Biochemist: The target is an Asp23/Gls24 family envelope stress response protein from Mahella, possibly just one domain of it.

Target sequence: MDIVNELGKIRIADEVIARIAGISASQCNGIVGMASKRATDGIVELLGMENVTKGIRVNNKEDQLTIDLYVVIKFGMSIEQTAQAVMDKVRHDMKELTGLEPTTVNVIVEGIEF

Starting minibinder: MEEEIELTEKEKAFVEKIVELAKNFLPVNEGEPVEIIAYIEIKHEERIAKALKKRKFTVEPEEEDGEAKLIIVGKEENQ

Here is the predicted structure of the unmutated complex.
């Protein structure tokens, strides 16, 4: 999925898409941060903002843009409401900054922080 | 015979879109130069590249599959 203009198209790098998504998700109430699972033992690691894109998978094809966000949610928060707020925020900011509307936004809860 | 190259309205809109994206991406790129890749018809290449260079972008054109591929690098200030 590229930005389409009357004269041509503009390719946004997956890293930019991932940074936008990660920053947007991190701003949502109830999100502790983005998460990555270590390949060696499967331990969930909470990512700093400089590594936020490691918790995000972007699949950008011709007419499909899928964004998977791996997050840690704060204990006591509604998982469903928090996930919906993340999806809404990511879609809003992506459209605002790029004009792209992701086809699919998934929030994968890797853990709960107490 | 001084001919001033004037962009069409569609070409102006494309240049402004690039400027807008560079401005939007700069904060998420932590202030580092923004790289944007554009694919346009070859007939627009020279005019758009010149306009972007005027806006202080570095523009490197390449030909790919019958299109002009513009690798655009720059730092668009607070807009």
């Amino acid at each position: 999925m590229d930005i389409v203009n009357e004269l041509g198209k503009i390719r946004i790098a997956d890293e930019v898409i991932a940074r936008i998504a990660g920053i947007s998700a991190s701003q949502c109430n109830g999100i502790v941060g983005m998460a990555s699972k270590r390949a060696t033992d499967g331990i969930v690691e909470l990512l700093g903002m400089e590594n936020v894109t490691k918790g995000i998978r972007v699949n950008n094809k011709e007419d499909q843009l899928t964004i998977d966000l791996y997050v840690v949610i704060k204990f006591g928060m509604s998982i469903e409401q928090t996930a919906q707020a993340v999806m809404d925020k990511v879609r809003h900011d992506m459209k605002e900054l790029t004009g792209l509307e992701p086809t699919t936004v998934n929030v994968i809860v890797e853990g709960i922080e107490f | 015979m001084e001919e001033e190259i004037e962009l069409t309205e569609k070409e102006k809109a494309f240049v402004e879109k690039i400027v807008e994206l560079a401005k939007n991406f700069l904060p998420v790129n932590e202030g580092e130069p923004v790289e944007i890749i554009a694919y346009i018809e070859i007939k627009h290449e020279e005019r758009i590249a010149k306009a972007l260079k005027k806006r202080k972008f570095t523009v490197e054109p390449e030909e790919e599959d019958g299109e002009a591929k513009l690798i655009i690098v720059g730092k668009e200030e607070n807009q």

Structural biologist: Every structure and outcome here is a computer prediction, with nothing measured in the lab.

Biochemist: The first mutant combines Lys10His, Phe14Ala and Ile40Tyr. Binder Lys10 rests against target Glu6 and Leu7, Phe14 covers target Asn5, Leu7, Gly8 and Ile10, and Ile40 grazes target Leu7 and Gly8. Is the modelled association less stable?

Structural biologist: Yes, it is predicted to be less stable. His10 adds a hydrogen bond to target Glu6 and Tyr40 packs more closely, but Ala14 only brushes target Asn5 and Leu7, and binder Ile18 loses target Ile10. Removing the broad ring is a plausible cause, though the substitutions aren't separated.

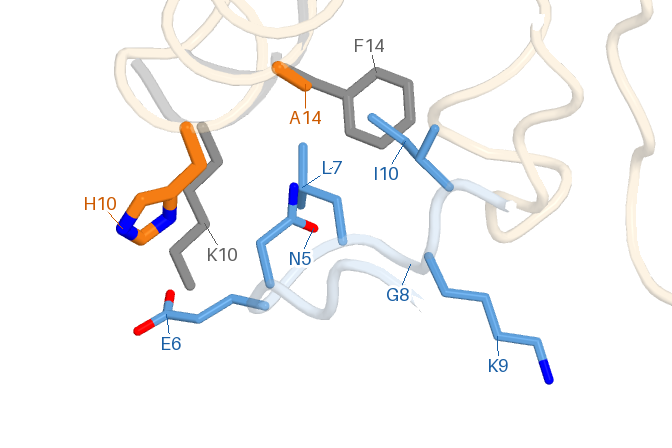
Phe14Ala and Lys10His beside target Asn5 through Ile10, with old side chains gray, new ones orange and target residues blue. Each close-up shows one of several predicted models, with close polar atoms joined by dashes; only those that persist from model to model count as bonds in the text.

Biochemist: Does Phe14Tyr alone, on that same patch, tend to improve or spoil binding?

Structural biologist: It tends to spoil predicted binding. Tyr14 keeps the ring's contacts and hydrogen-bonds to the backbone of target Lys9, yet binder Ile18 again loses target Ile10. The new bond may not repay the cost of stripping water from a hydroxyl.

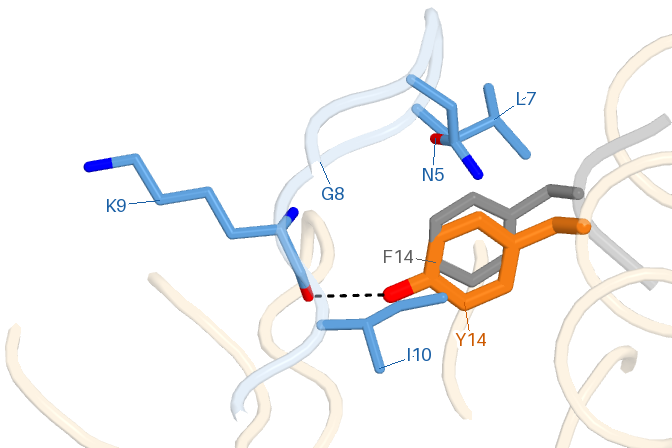
Phe14Tyr with target Asn5, Leu7, Gly8, Lys9 and Ile10.

Biochemist: Leu21, in the binder's first helix, packs against target Ile3 and Ile10. Is Leu21Gly predicted to bind more strongly?

Structural biologist: No, it appears to bind far more weakly, and no reliable bound arrangement emerges. Glycine probably leaves a hole in a hydrophobic cluster, and its flexibility may also loosen the helix.

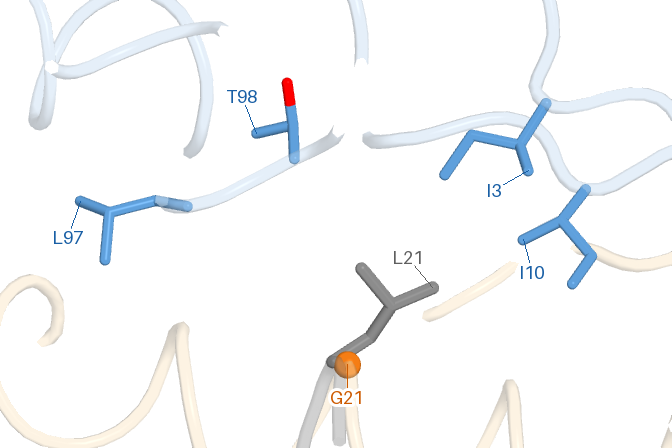
Leu21Gly with target Ile3, Ile10, Leu97 and Thr98.

Biochemist: Binder Asn24 touches target Leu97 and hydrogen-bonds to its backbone. Does Asn24Met destabilize the association?

Structural biologist: Yes, the predicted association is much less stable, and the binder can't be placed with confidence. Methionine is longer and has no side-chain amide to make that bond, so I infer that a short polar anchor matters here.

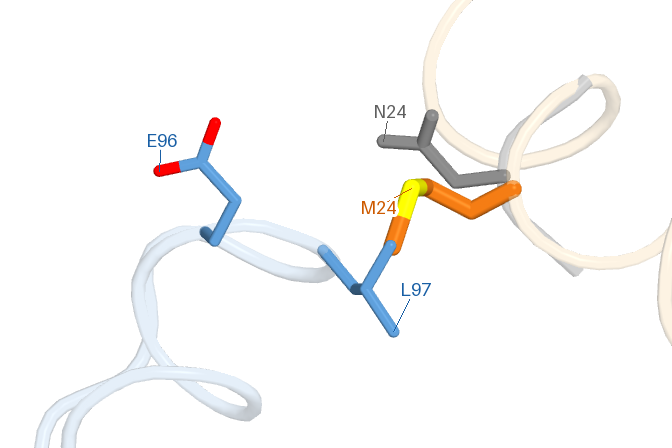
Asn24Met, laid onto the earlier design's pose, with target Glu96 and Leu97.

Biochemist: Tyr39, on the binder's first strand, pairs backbone to backbone with target Lys9 and packs against it. Does Tyr39Phe help or hurt?

Structural biologist: It helps predicted binding, so this mutant becomes the current lead. Phe39 keeps those contacts and also lies against target Arg11. Binder Val34 picks up target Val16, while binder Val28 leaves target Ile23. Without its hydroxyl, the ring may settle better along the hydrocarbon stems of the lysine and arginine.

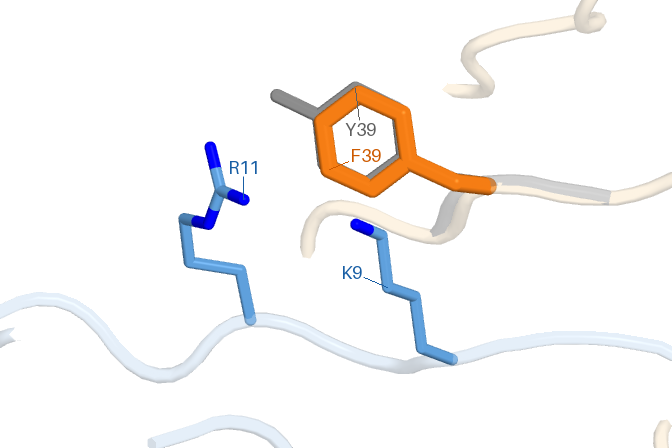
Tyr39Phe with target Lys9 and Arg11.

Biochemist: In the current lead, binder Phe25 contacts target Ile12, Val16 and Thr98. Is Phe25Leu expected to bind more strongly?

Structural biologist: No, it is expected to bind more weakly. Leu25 retains only target Val16, and a new salt bridge from binder Glu30 to target Arg19 doesn't compensate. In this background, the smaller side chain seems to underfill the hydrophobic patch.

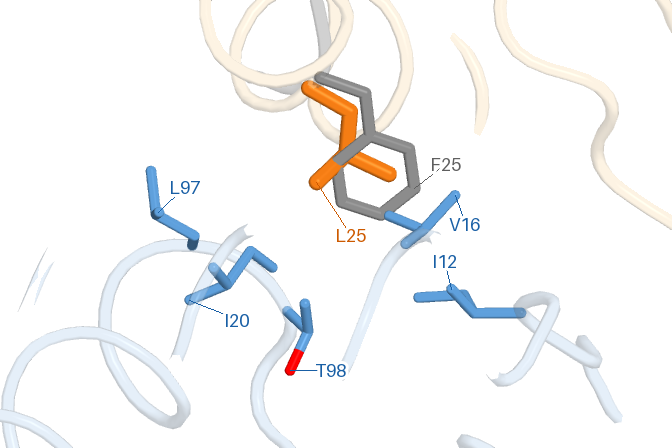
Phe25Leu with target Ile12, Val16, Ile20, Leu97 and Thr98.

Biochemist: Binder Glu9 has no lasting contact with the target. Does Glu9Pro make the association less stable?

Structural biologist: No, predicted stability is about the same, and the current lead stays. Pro9 makes no steady contact either. It sits at the beginning of the first helix, where proline is often tolerated because its backbone nitrogen needn't donate a helical hydrogen bond.

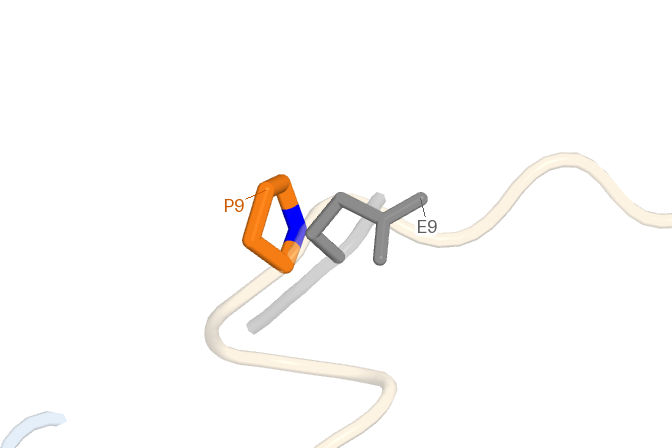
Glu9Pro, with no target residue close enough to draw.

Biochemist: Binder Leu21 now touches target Thr98 as well as Ile3 and Ile10. Does Leu21Val improve binding or spoil it?

Structural biologist: It spoils predicted binding badly. Val21 hardly reaches target Ile3 and loses the others. Together with the glycine result, this suggests that the site needs leucine's reach. Both replacements are also poorer helix formers.

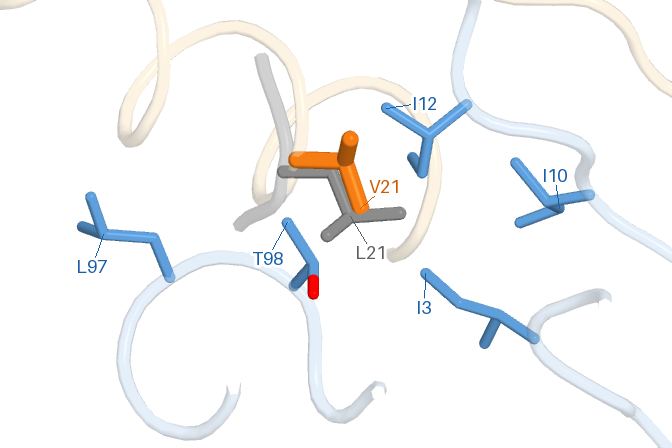
Leu21Val with target Ile3, Ile10, Ile12, Leu97 and Thr98.

Biochemist: Take Ile37Val, Ala38Val and Phe39Trp together. Binder Ile37 pairs with the backbone of target Arg11, Ala38 skims target Lys9 and Ile10, and Phe39 pairs with Lys9 while packing against it and Arg11. Is stronger binding predicted?

Structural biologist: No, it appears far weaker. The backbone bonds survive, Trp39 keeps the same partners, and Val38 now packs against target Ile10, so the contacts don't explain it. Extra bulk might strain the paired strands, but no single substitution can be blamed.

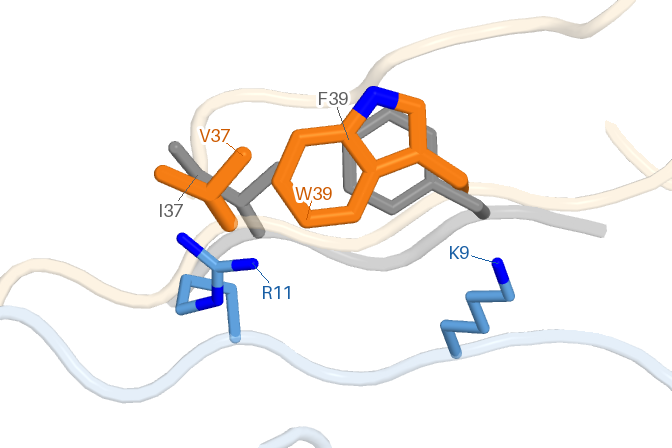
Phe39Trp and Ile37Val with target Lys9 and Arg11.

Biochemist: Ala68, on the binder's third strand, makes no steady target contact. Does Ala68Tyr destabilize the complex?

Structural biologist: Yes, the modelled complex is less stable. Tyr68 also stays off the target, but contacts shift elsewhere: binder Val34 loses target Val16 and Phe39 stops packing against target Lys9, while Phe25 and Val28 gain target Ile20 and Ile23, respectively. The large ring may disturb the binder's own packing.

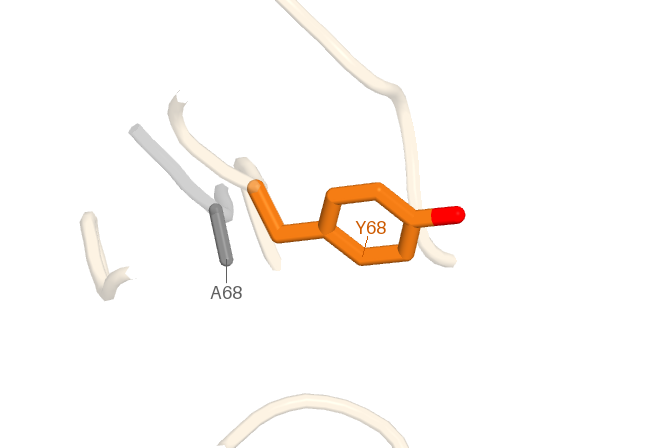
Ala68Tyr, with no target residue near enough to show.

Biochemist: What about Phe14Tyr with Val28Leu and Glu32Asp? Binder Phe14 still covers its patch, Val28 meets target Arg19 and Ile20, and Glu32 has no steady partner. Does binding improve or suffer?

Structural biologist: It suffers greatly in the prediction. Tyr14 again bonds to the backbone of target Lys9, Leu28 extends to target Ile23, and Asp32 stays clear, while binder Val34 loses target Val16. Tyrosine was unfavorable alone and may contribute, but the other substitutions' share is unknown.

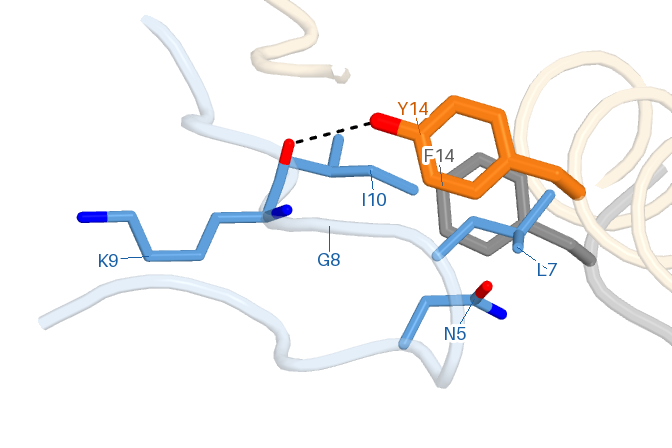
Phe14Tyr in the combined mutant, with target Asn5, Leu7, Gly8, Lys9 and Ile10.

Biochemist: Next come Glu6Lys, Ile40Phe and Lys56Gly. Binder Glu6 and Lys56 sit in loops without steady target contacts, and Ile40 only grazes target Leu7 and Gly8. Is this mutant predicted to bind more strongly?

Structural biologist: Yes, it appears to, and it becomes the current lead with all three substitutions. Phe40 packs against target Leu7, binder Lys17 gains target Ile10, and the new loop residues stay off the target. A ring covering the leucine is an attractive explanation, but it isn't isolated, and Tyr40 made similar contact in a mutant that fared worse.

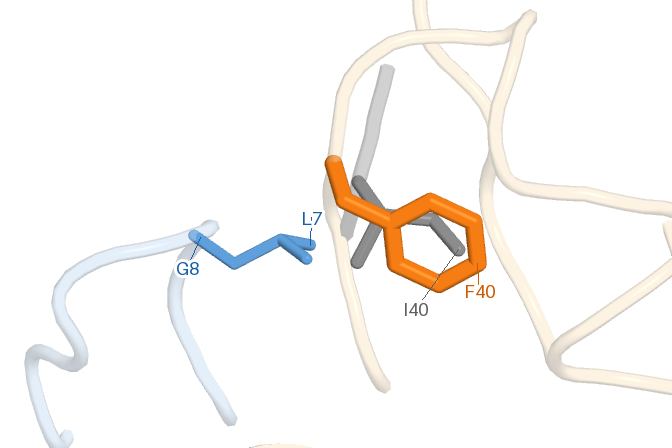
Ile40Phe with target Leu7 and Gly8.

Biochemist: In the current lead, binder Asn29 hydrogen-bonds to target Arg19. Does Asn29Ile make the association less stable?

Structural biologist: Yes, much less stable by prediction. Ile29 touches the arginine but can't accept its hydrogen bond, and binder Val34 loses target Val16. A polar side chain probably suits this charged neighbor better, and isoleucine may also fit the end of the helix poorly.

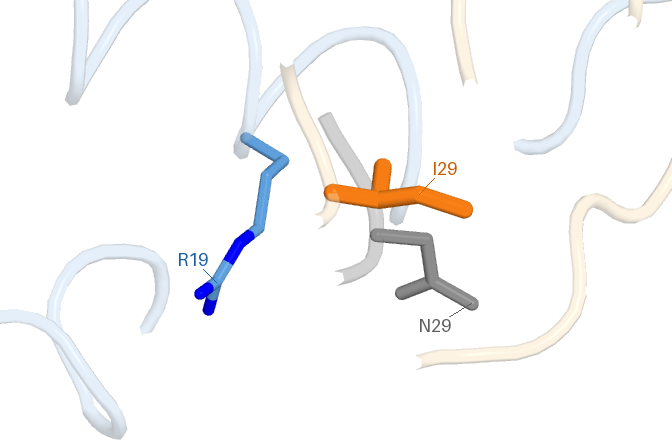
Asn29Ile with target Arg19.

Biochemist: Phe57 lies in a binder loop with no steady target contact. Does Phe57Leu tend to help or harm binding?

Structural biologist: It harms predicted binding severely. Leu57 doesn't engage the target either. As with Ala68Tyr, binder Val34 loses target Val16 while Phe25 and Val28 gain target Ile20 and Ile23. An indirect effect through the binder's fold is possible, but these contacts don't account for so large a drop.

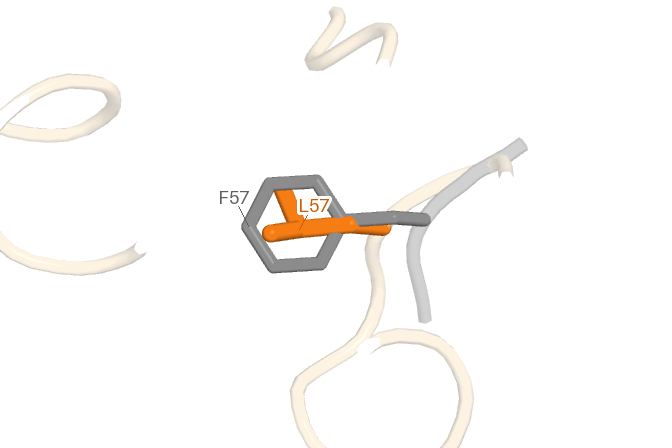
Phe57Leu, with no target residue within drawing range.

Biochemist: Consider Glu20Lys, Phe25Leu and Ile42Lys together. Binder Phe25 touches target Ile12, Val16 and Thr98, whereas Glu20 and Ile42 have no steady partners there. Is stronger binding expected?

Structural biologist: Yes, the prediction is stronger, and all three enter the current lead. Leu25 now holds target Ile12 as well as Val16. Binder Lys17 gains target Ile3, and Leu21 loses target Ile10. Neither new lysine contacts the target steadily, though added positive charge might suit its acidic residues. Since Phe25Leu alone was unfavorable in an earlier lead, its effect may depend on context, or the lysines may outweigh its cost.

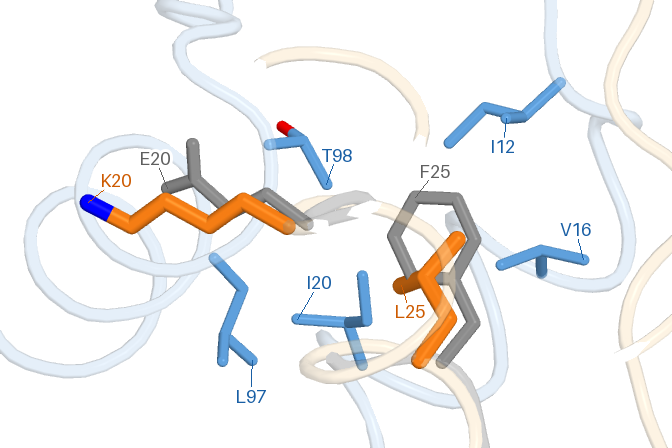
Phe25Leu and Glu20Lys with target Ile12, Val16, Ile20, Leu97 and Thr98.

Biochemist: Binder Pro27, Phe57 and Gly74 all lack steady target contacts. Do Pro27Glu, Phe57Leu and Gly74Ala together destabilize the association?

Structural biologist: No, modelled stability is about the same, so the current lead is kept. The new residues stay off the target, while binder Lys17 loses target Ile3 and Val34 loses target Val16. The earlier penalty for Leu57 is evidently not fixed, and either its companions or the newer background may offset it.

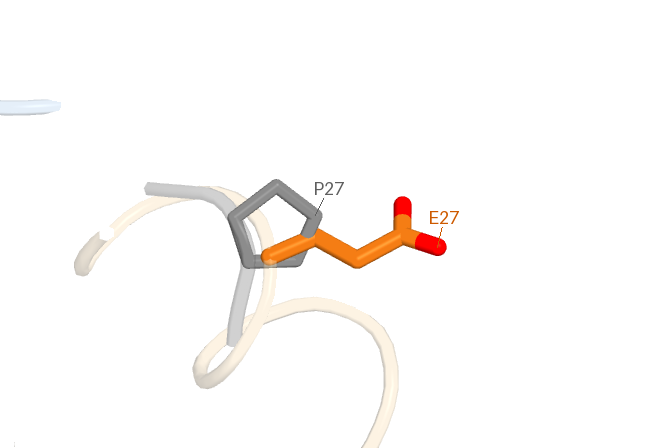
Pro27Glu, with no target residue close enough to appear.

Biochemist: And Phe57Leu with Glu67Leu and Val73Thr? None of those binder positions steadily touches the target. Does that improve or spoil binding?

Structural biologist: It tends to spoil predicted binding. The replacements make no steady target contacts either, so the interface offers no explanation. Changes in the binder's own packing could be responsible, but I can't assign the loss to one substitution.

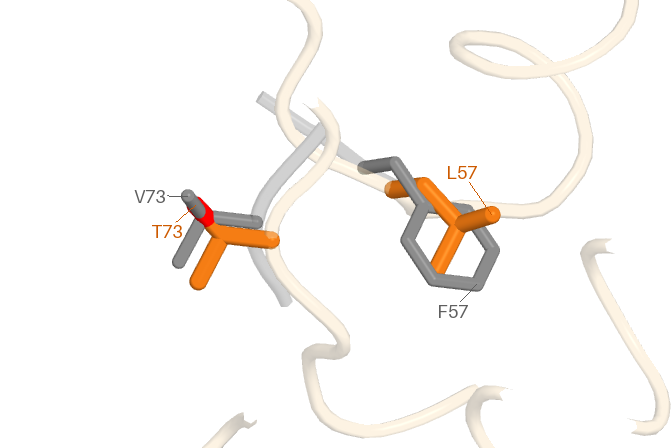
Phe57Leu and Val73Thr, with no target residue close enough to draw.

Biochemist: Which design is best overall?

Structural biologist: The current lead, carrying Glu6Lys, Glu20Lys, Phe25Leu, Tyr39Phe, Ile40Phe, Ile42Lys and Lys56Gly. It is predicted to bind far better than the starting design, with a confidently modelled interface.

Final sequence: MEEEIKLTEKEKAFVEKIVKLAKNLLPVNEGEPVEIIAFFEKKHEERIAKALKKRGFTVEPEEEDGEAKLIIVGKEENQ

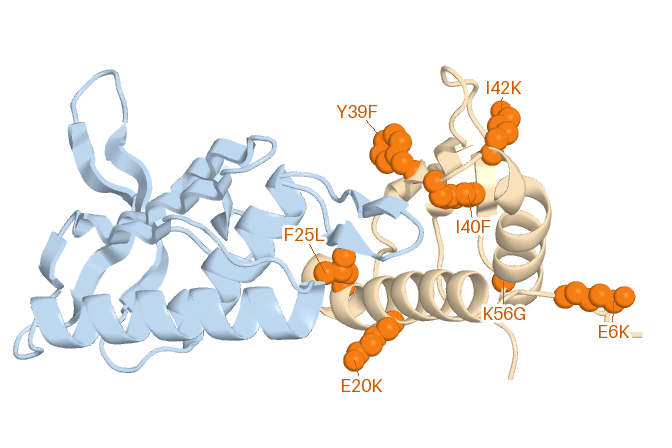
The whole final complex, with the target pale blue, the binder pale orange and side chains that differ from the start as orange spheres.

Biochemist: What does this target want from a binder?

Structural biologist: The predictions favor a largely hydrophobic helix face beside a paired strand. On the binder's helix, they favor Phe14 over target Asn5 and Leu7 through Ile10, Leu21 reaching target Ile3 and Thr98, and a hydrophobic residue at 25 against target Ile12 and Val16. Polar side chains are preferred at Asn24, which bonds to the backbone of target Leu97, and at Asn29, although its bond to target Arg19 isn't a steady feature of the final model.

On the strand, binder Ile37 and Phe39 pair with the backbones of target Arg11 and Lys9, with phenylalanine preferred to tyrosine at 39. Binder Phe40 joins Glu11, His44 and Ile48 around target Leu7, though its individual benefit is unproven.

The predictions argue against tyrosine at binder position 14, shorter side chains at 21, and hydrophobic replacements for those asparagines. They also favor caution at Ala68 and Phe57, where substitutions can weaken modelled binding without touching the target.